Student: How does an antibody grip a surface that mixes charged side chains with greasy ones? The target is a putative quinol monooxygenase from an unclassified Pseudomonas.

Target sequence: MSNAVHLLATLHAHPGHGPTLEAALRQLVPASRAEAGCLQYELHQDRDTPERFYMLEIWRSAAALEHHRQTEHFLRFGREHGHLLANFKLTYHTPLA

Starting Fv, numbered sequentially along each chain: VH: EVQLVESGGGLVQPGGSLRLSCAASGFTFSSSLIHWVRQAPGKGLEWVGLIAPEDGTAIYDPKFQDRATISADNSKNTAYLQMNSLRAEDTAVYYCARQSPSYSLYWGQGTLVTVSS VL: DIQMTQSPSSLSASVGDRVTITCRASRDVFTFLNWYQQKPGKAPKVLIYYGDNLAEGVPSRFSGSGSGTDYTLTISSLQPEDFATYYCLQDFEYPYTFGQGTKVEIK

The predicted pose of the binder on its target:
Amino acid sequence: MSNAVHLLATLHAHPGHGPTLEAALRQLVPASRAEAGCLQYELHQDRDTPERFYMLEIWRSAAALEHHRQTEHFLRFGREHGHLLANFKLTYHTPLA
Amino acid sequence: EVQLVESGGGLVQPGGSLRLSCAASGFTFSSSLIHWVRQAPGKGLEWVGLIAPEDGTAIYDPKFQDRATISADNSKNTAYLQMNSLRAEDTAVYYCARQSPSYSLYWGQGTLVTVSS
Amino acid sequence: DIQMTQSPSSLSASVGDRVTITCRASRDVFTFLNWYQQKPGKAPKVLIYYGDNLAEGVPSRFSGSGSGTDYTLTISSLQPEDFATYYCLQDFEYPYTFGQGTKVEIK
Repeated sequence: MSNAVHLLATLHAHPGHGPTLEAALRQLVPASRAEAGCLQYELHQDRDTPERFYMLEIWRSAAALEHHRQTEHFLRFGREHGHLLANFKLTYHTPLA
Repeated sequence: EVQLVESGGGLVQPGGSLRLSCAASGFTFSSSLIHWVRQAPGKGLEWVGLIAPEDGTAIYDPKFQDRATISADNSKNTAYLQMNSLRAEDTAVYYCARQSPSYSLYWGQGTLVTVSS
Repeated sequence: DIQMTQSPSSLSASVGDRVTITCRASRDVFTFLNWYQQKPGKAPKVLIYYGDNLAEGVPSRFSGSGSGTDYTLTISSLQPEDFATYYCLQDFEYPYTFGQGTKVEIK
């Protein structure tokens, strides 16, 4: 865990595209969880803004996260569904408790 | 404090080899990613490749793959770049860089390799 | 390979000027686009990562924007210490590639 990378991905769909983005993200979850380096990969929806989603991620190491970014399922998501995103932000953080 | 110190540069004859070291401190070396980037005098930056010291996986720009080897020694917190069959066009400052978790590169000061006959 | 093309290759500007540098990728890089500043004789230093995130310690006059294939670095009010060469880097897919650089000079 001291080498683990904690990451929050925030994804905001263009207006009217929330359900389509959700469906694409739901497909990405099992593939990402199957990676040996994946310790957590949980999809959440914002309670007030239905077009906004969060992926709560923990990767075993920086190398594990690098591998994830180069998987076909990650690259395909970007190519096929990246146009759905009005905003995409990555926040790296340290667990304190 | 994060530090990266490159060494092993100098004058090399064409056809020769270089072996550069990147000594690291101030972060967990074995779980990081270390990049090699070079810059010919007066020219732009060129990515050579990277290594994940955790498992020894190295990735290269294909133009170097035939003659470059990137390796790591976790007991010494040191990454290495070996290049063979050197030509004048390989003259450059060679940098190593640590990739932060947020994918920012933090660079060493570089070491100059001059390939001349 | 994804080619990165910066515009302009060089520019001259005065202290206080607004400076805009663009970087165009040959394919979508999905905001995996970073900006580095390099002063003569020095190693590059990160300014912006992942499209628009300001790196720690970097003055707020620097900003990044863009999406898809087109990205921009803006310096809102050029300072004497900003005369340097600027590079974009895509880190979406291997091999990672830099733009050719933009040299910002004193007018």

Tutor: Buried charges need partners, and hydrophobic surfaces need a close fit. Here the target's helical Glu66, Arg69 and Gln70 lie near Phe74, Leu75 and a strand bearing Phe88 and Leu90. All structures and binding effects here are model predictions, and experiments might disagree. Binder residues are marked VH or VL, and the parent is the best design so far.

Student: Pick the word for VL Phe92 to Tyr with VL Tyr94 to Thr: stronger or weaker?

Tutor: Stronger, as predicted. In CDR-L3, VL Tyr92 keeps the packing on Leu75, adds Phe74, and trades a backbone hydrogen bond to Gln70 for a bond to Leu75's backbone. VL Thr94 gives up Glu66 but hydrogen-bonds to Gln70. Either replacement could be responsible, and both enter the parent.

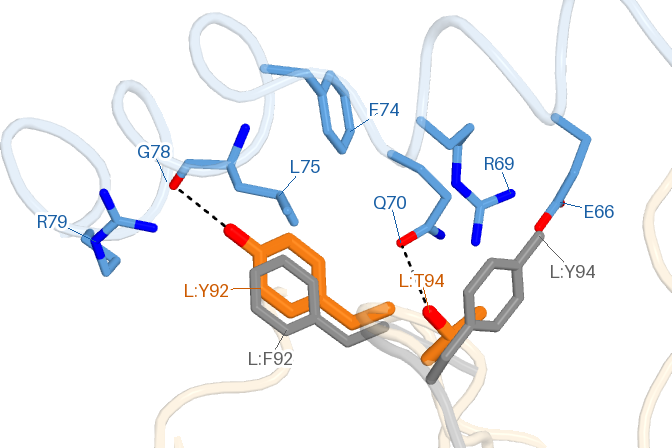
VL Phe92 to Tyr and VL Tyr94 to Thr near Glu66, Gln70 and Leu75, with old side chains gray, new ones orange and target residues blue. Dashes in these pictures mark polar contacts in a single prediction; some don't hold up in repeat predictions, and the text doesn't count them.

Student: Could VL Asp91 to Asn with VL Thr94 to Leu tighten the hold?

Tutor: No, the predicted hold is far looser, with no reliable docking. Asn cannot reproduce VL Asp91's salt bridge to Arg69, nor Leu the hydrogen bond to Gln70. Leaving those polar groups unpartnered is plausibly costly.

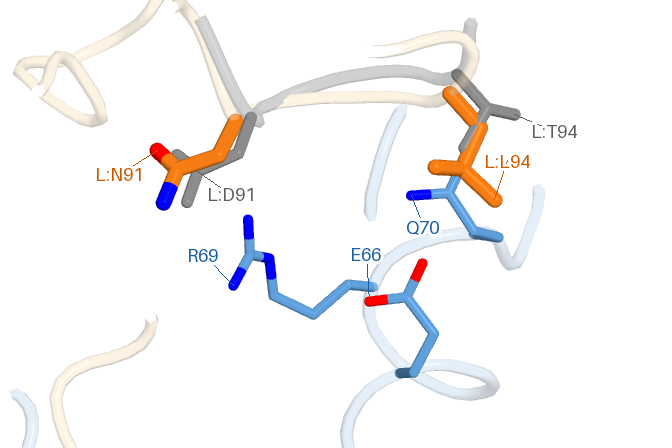
VL Asp91 to Asn and VL Thr94 to Leu, overlaid on the parent's pose near Arg69 and Gln70.

Student: Following VH Tyr103 to Ser and VL Tyr92 to Val, how does binding compare with the parent's?

Tutor: It is predicted to be worse. VH Tyr103, in CDR-H3, lies against Leu65 and Arg69 and hydrogen-bonds to Glu66. Both smaller replacements merely graze the target, apparently lacking the rings' reach.

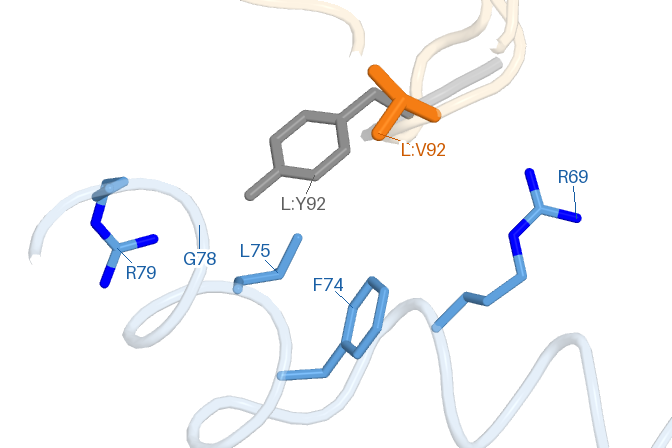
VL Tyr92 to Val beside Phe74 and Leu75.

Student: Weaker or stronger with VH Ala52 to Tyr and VL Tyr50 to Phe?

Tutor: Neither, by prediction. VH Tyr52 extends CDR-H2's contact from Ala63 to Glu66 and His67. VL Phe50, in CDR-L2, still covers Phe88, Lys89 and Leu90 but loses the hydrogen bond to Phe88's backbone. Gains and losses may cancel, and the parent stays.

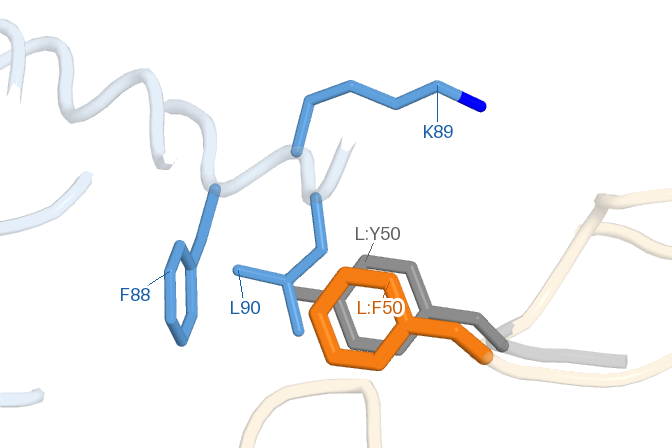
VL Tyr50 to Phe beside Phe88, Lys89 and Leu90.

Student: Is VH Ser102 to Glu with VL Phe30 to Trp an improvement?

Tutor: No, computed binding is about equal. VH Glu102 touches the target's Tyr92 as Ser did. In CDR-L1, VL Trp30 shifts from Gly78 and Gly82 to Gly82 and Leu85, seemingly exchanging one patch for another.

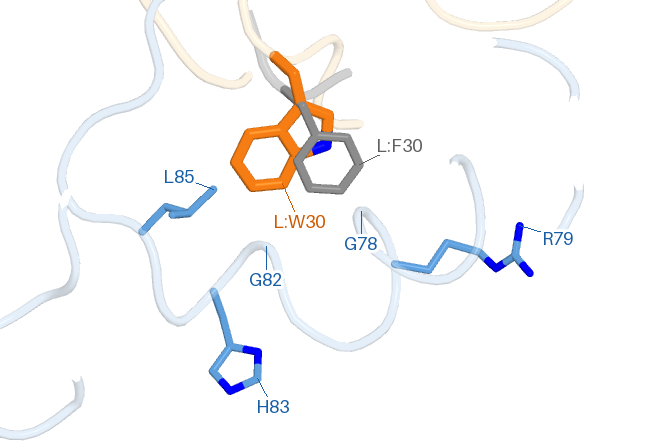
VL Phe30 to Trp near Gly78, Gly82 and Leu85.

Student: Which word fits VL Phe32 to Ile with VL Tyr50 to Trp, stronger or weaker?

Tutor: Weaker, the prediction says. VL Phe32 spans Arg69, Phe74, Phe88 and Leu90, while Ile reaches only Leu90. VL Trp50 leaves Phe88 and Lys89, resting on Leu90 and the target's Tyr92. Uncovering Phe88 may contribute.

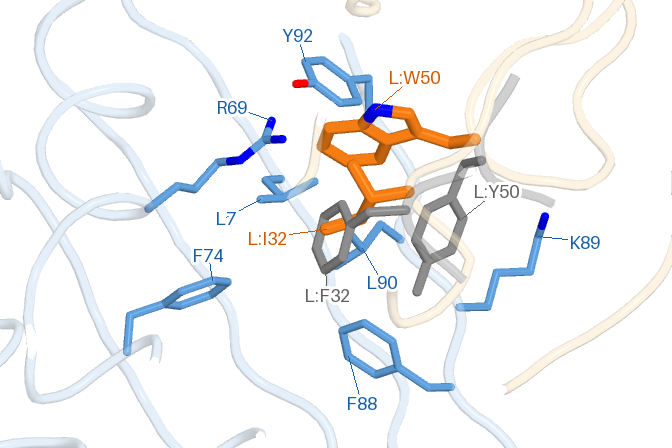
VL Phe32 to Ile and VL Tyr50 to Trp near Phe74, Phe88 and Leu90.

Student: Could VH Ser31 to Arg with VL Phe32 to Leu give a firmer grip?

Tutor: No, the modelled grip loosens. VH Arg31 meets Asn3 as Ser did, but VL Leu32 only brushes the target, and VL Tyr50 loses Phe88. This suggests that hydrophobicity alone cannot replace the flat ring.

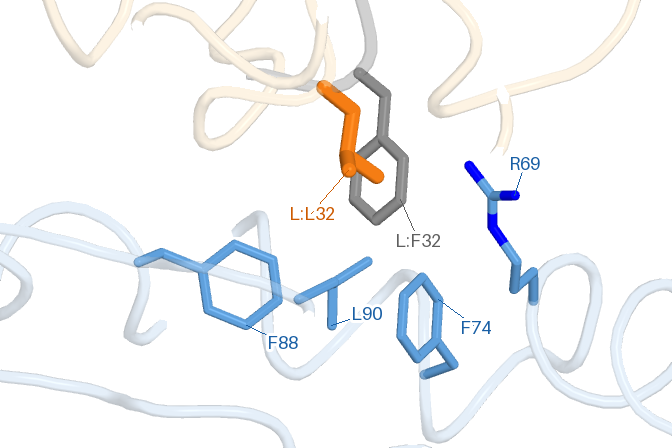
VL Phe32 to Leu among Arg69, Phe74, Phe88 and Leu90.

Student: After VL Phe30 to Ala and VL Phe32 to Asn, how does the candidate compare?

Tutor: It is expected to bind worse. VL Ala30 scarcely reaches Gly78, and VL Asn32 hydrogen-bonds to Arg69. That bond seems poor compensation for the packing of two rings.

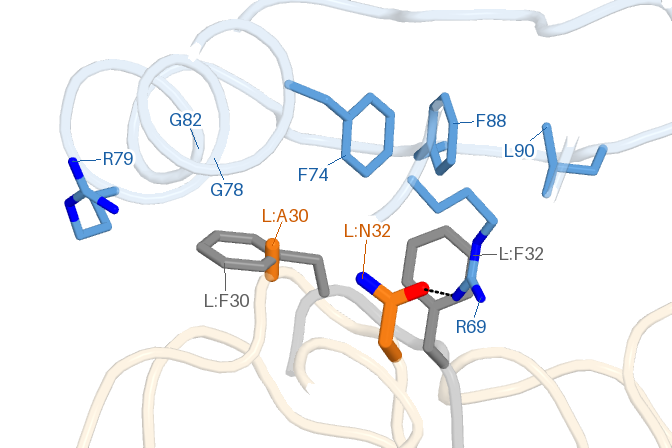
VL Phe30 to Ala and VL Phe32 to Asn near Arg69, Phe74 and Gly78.

Student: Weaker or stronger with VH Tyr103 to Lys and VL Glu93 to Val?

Tutor: Weaker in the model. VL Val93 keeps the contact with Leu75. VH Lys103 forms a salt bridge with Glu66, but loses Leu65 and brings positive charge near Arg69, which may outweigh the gain.

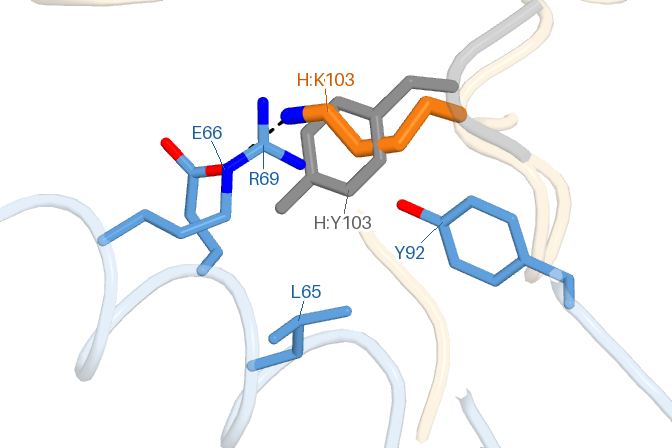
VH Tyr103 to Lys near Leu65, Glu66 and Arg69.

Student: Does VL Asp91 to Pro with VL Tyr96 to Leu improve binding?

Tutor: No, a large regression is predicted, without a trustworthy pose. Pro removes Arg69's charged partner and constrains the loop, while Leu cannot make VL Tyr96's hydrogen bonds to Glu66 and Gln70. Either could be to blame.

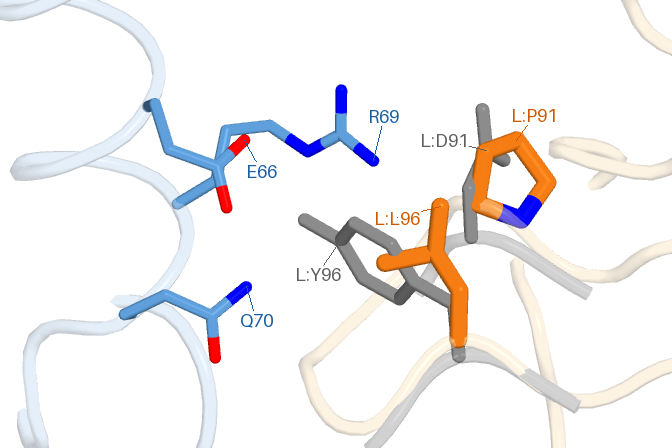
VL Asp91 to Pro and VL Tyr96 to Leu, overlaid on the parent's pose near Glu66, Arg69 and Gln70.

Student: Choose the word for VH Leu33 to Lys with VL Phe30 to Arg: stronger or weaker?

Tutor: Much weaker, by prediction, and the arrangement is uncertain. In the parent, VH Leu33 of CDR-H1 rests on Ala62 and Glu66, and VL Phe30 on two glycines. Charges may be hard to bury in such close packing.

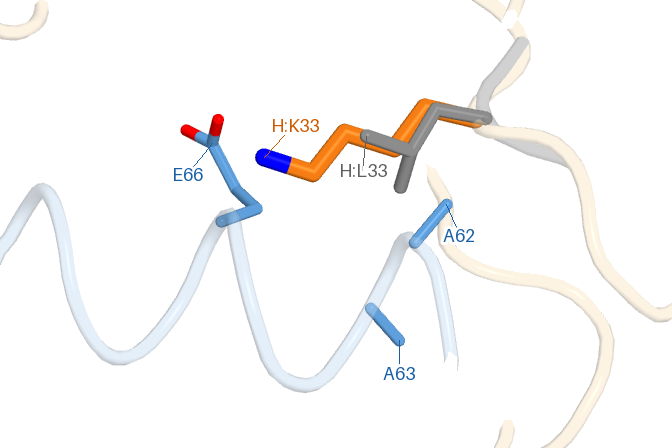
VH Leu33 to Lys, overlaid on the parent's pose near Ala62, Ala63 and Glu66.

Student: Could VH Ser31 to Asp with VL Phe30 to Asp hold the target more tightly?

Tutor: No, the computed hold is far looser, and no convincing complex emerges. VH Ser31 touches only Asn3. I suspect VL Asp30, since the glycines offer nothing to balance its charge, but its effect is not isolated.

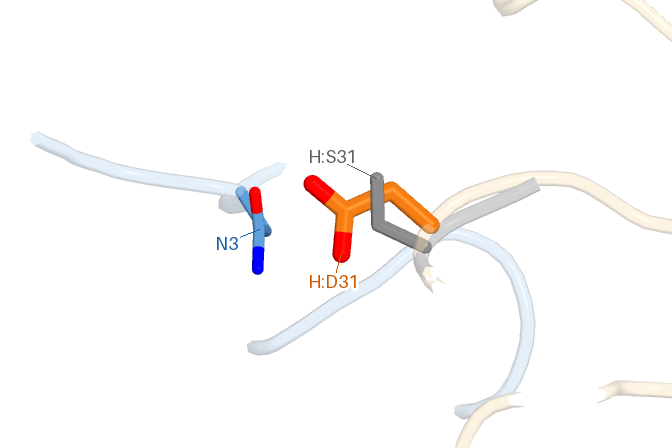
VH Ser31 to Asp, overlaid on the parent's pose beside Asn3.

Student: Following VL Thr31 to Ile and VL Tyr96 to Arg, how does binding compare?

Tutor: It is predicted to be better. VL Ile31 packs against Phe88, where Thr had no steady contact. VL Arg96 exchanges hydrogen bonds to Glu66 and Gln70 for a salt bridge with Glu66, despite nearby Arg69. VH Asp55 and VH Thr57 also reach His67, while VL Tyr50 releases Phe88 and Lys89. Credit cannot be divided, and both replacements join the parent.

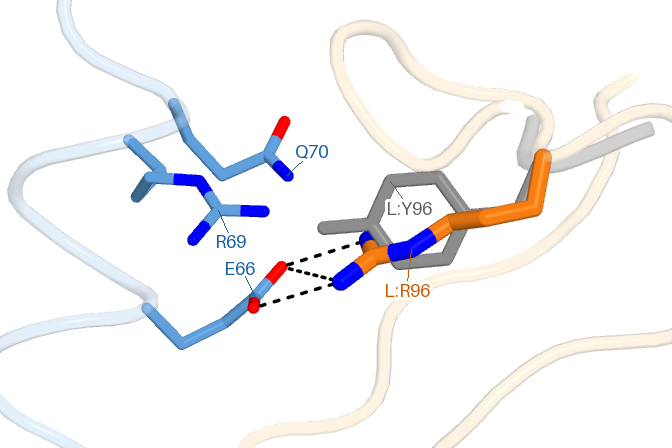
VL Tyr96 to Arg near Glu66, Arg69 and Gln70.

Student: Weaker or stronger with VH Ser102 to Ala and VL Asp28 to Asn?

Tutor: Neither, as modelled. VH position 102 loses a faint contact with the target's Tyr92, and VL position 28 skims Gly82 either way. Both look peripheral, and the parent stays.

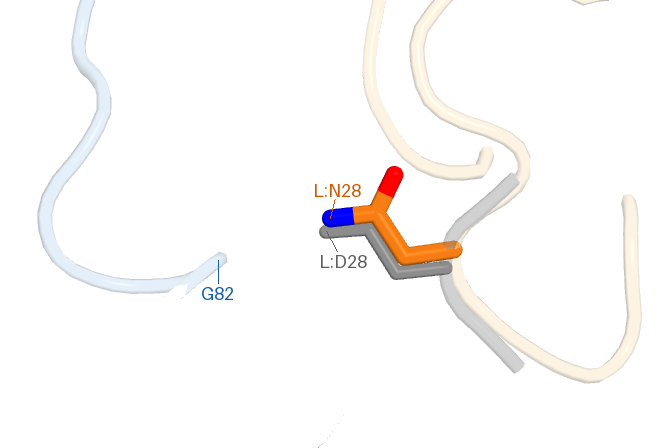
VL Asp28 to Asn beside Gly82.

Student: Is VL Phe32 to Leu with VL Tyr92 to Phe an improvement?

Tutor: No, a predicted regression. VL Leu32 again makes only glancing contacts. VL Phe92 spreads onto Gly78 and Arg79 but loses the hydrogen bond to Leu75's backbone. The shared Leu makes position 32 the likelier cause, though the hydroxyl may also count.

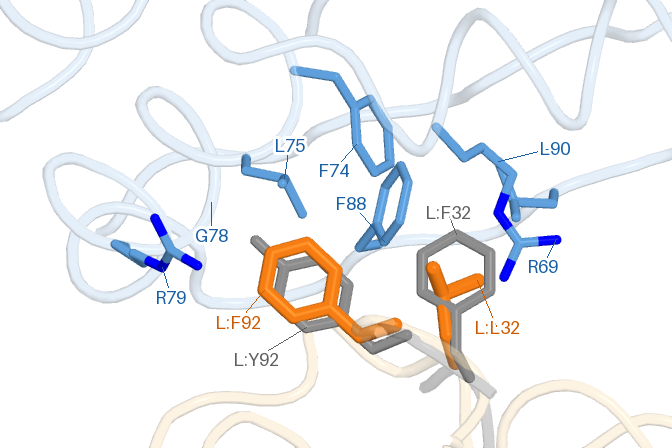
VL Phe32 to Leu and VL Tyr92 to Phe near Phe74, Leu75 and Leu90.

Student: Pick the word for VH Thr57 to Lys with VL Phe30 to Leu: stronger or weaker?

Tutor: Stronger, by prediction. VL Leu30 keeps Gly78 and Phe88 but drops Gly82. VH Lys57 loses Thr's contact with His67, and VH Asp55 loses its hydrogen bond there. These contacts do not explain the gain. Both replacements are kept.

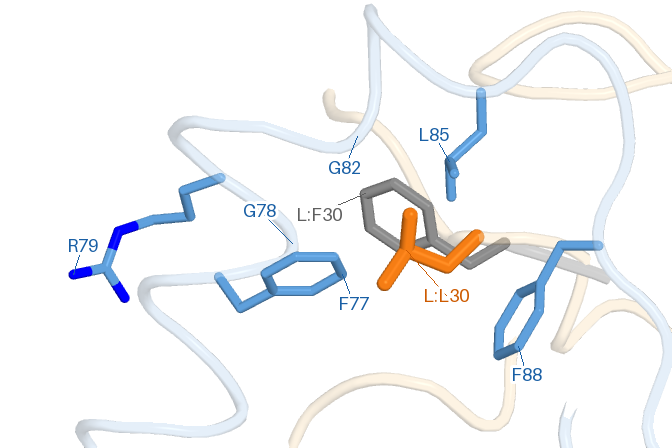
VL Phe30 to Leu near Gly78, Gly82 and Phe88.

Student: Which design comes out best, and what does this target want?

Tutor: That last candidate, predicted to bind far better than the start, with a confidently modelled interface. It carries VH Lys57 and VL Leu30, Ile31, Tyr92, Thr94 and Arg96.

Final sequence: VH: EVQLVESGGGLVQPGGSLRLSCAASGFTFSSSLIHWVRQAPGKGLEWVGLIAPEDGKAIYDPKFQDRATISADNSKNTAYLQMNSLRAEDTAVYYCARQSPSYSLYWGQGTLVTVSS VL: DIQMTQSPSSLSASVGDRVTITCRASRDVLIFLNWYQQKPGKAPKVLIYYGDNLAEGVPSRFSGSGSGTDYTLTISSLQPEDFATYYCLQDYETPRTFGQGTKVEIK

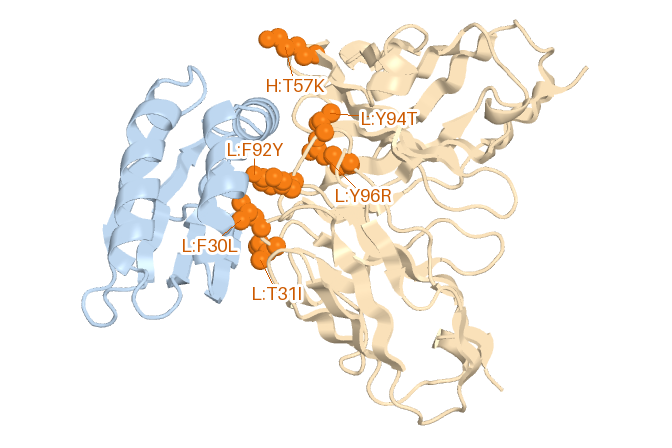
The final complex, with the target pale blue, the binder pale orange and side chains changed from the start as orange spheres.

Tutor: Replacements came in pairs, so individual roles are inferred. The predictions favor polar partners in CDR-L3: VL Asp91 for Arg69, VL Arg96 for Glu66 and VL Thr94 for Gln70. They favor rings at VL Phe32, between Arg69, Phe74, Phe88 and Leu90; at VL Tyr92, against Leu75; and at VH Tyr103, against Leu65. Hydrophobic side chains suit VL 30 and 31 near Phe88, and VH 33 near Ala62.

They argue against shrinking those rings, putting charge at VL 30 or VH 33, or leaving Glu66, Arg69 and Gln70 unpartnered. A salt bridge alone is no guarantee: a positive partner for Glu66 accompanies a predicted gain at VL 96, but a loss at VH 103.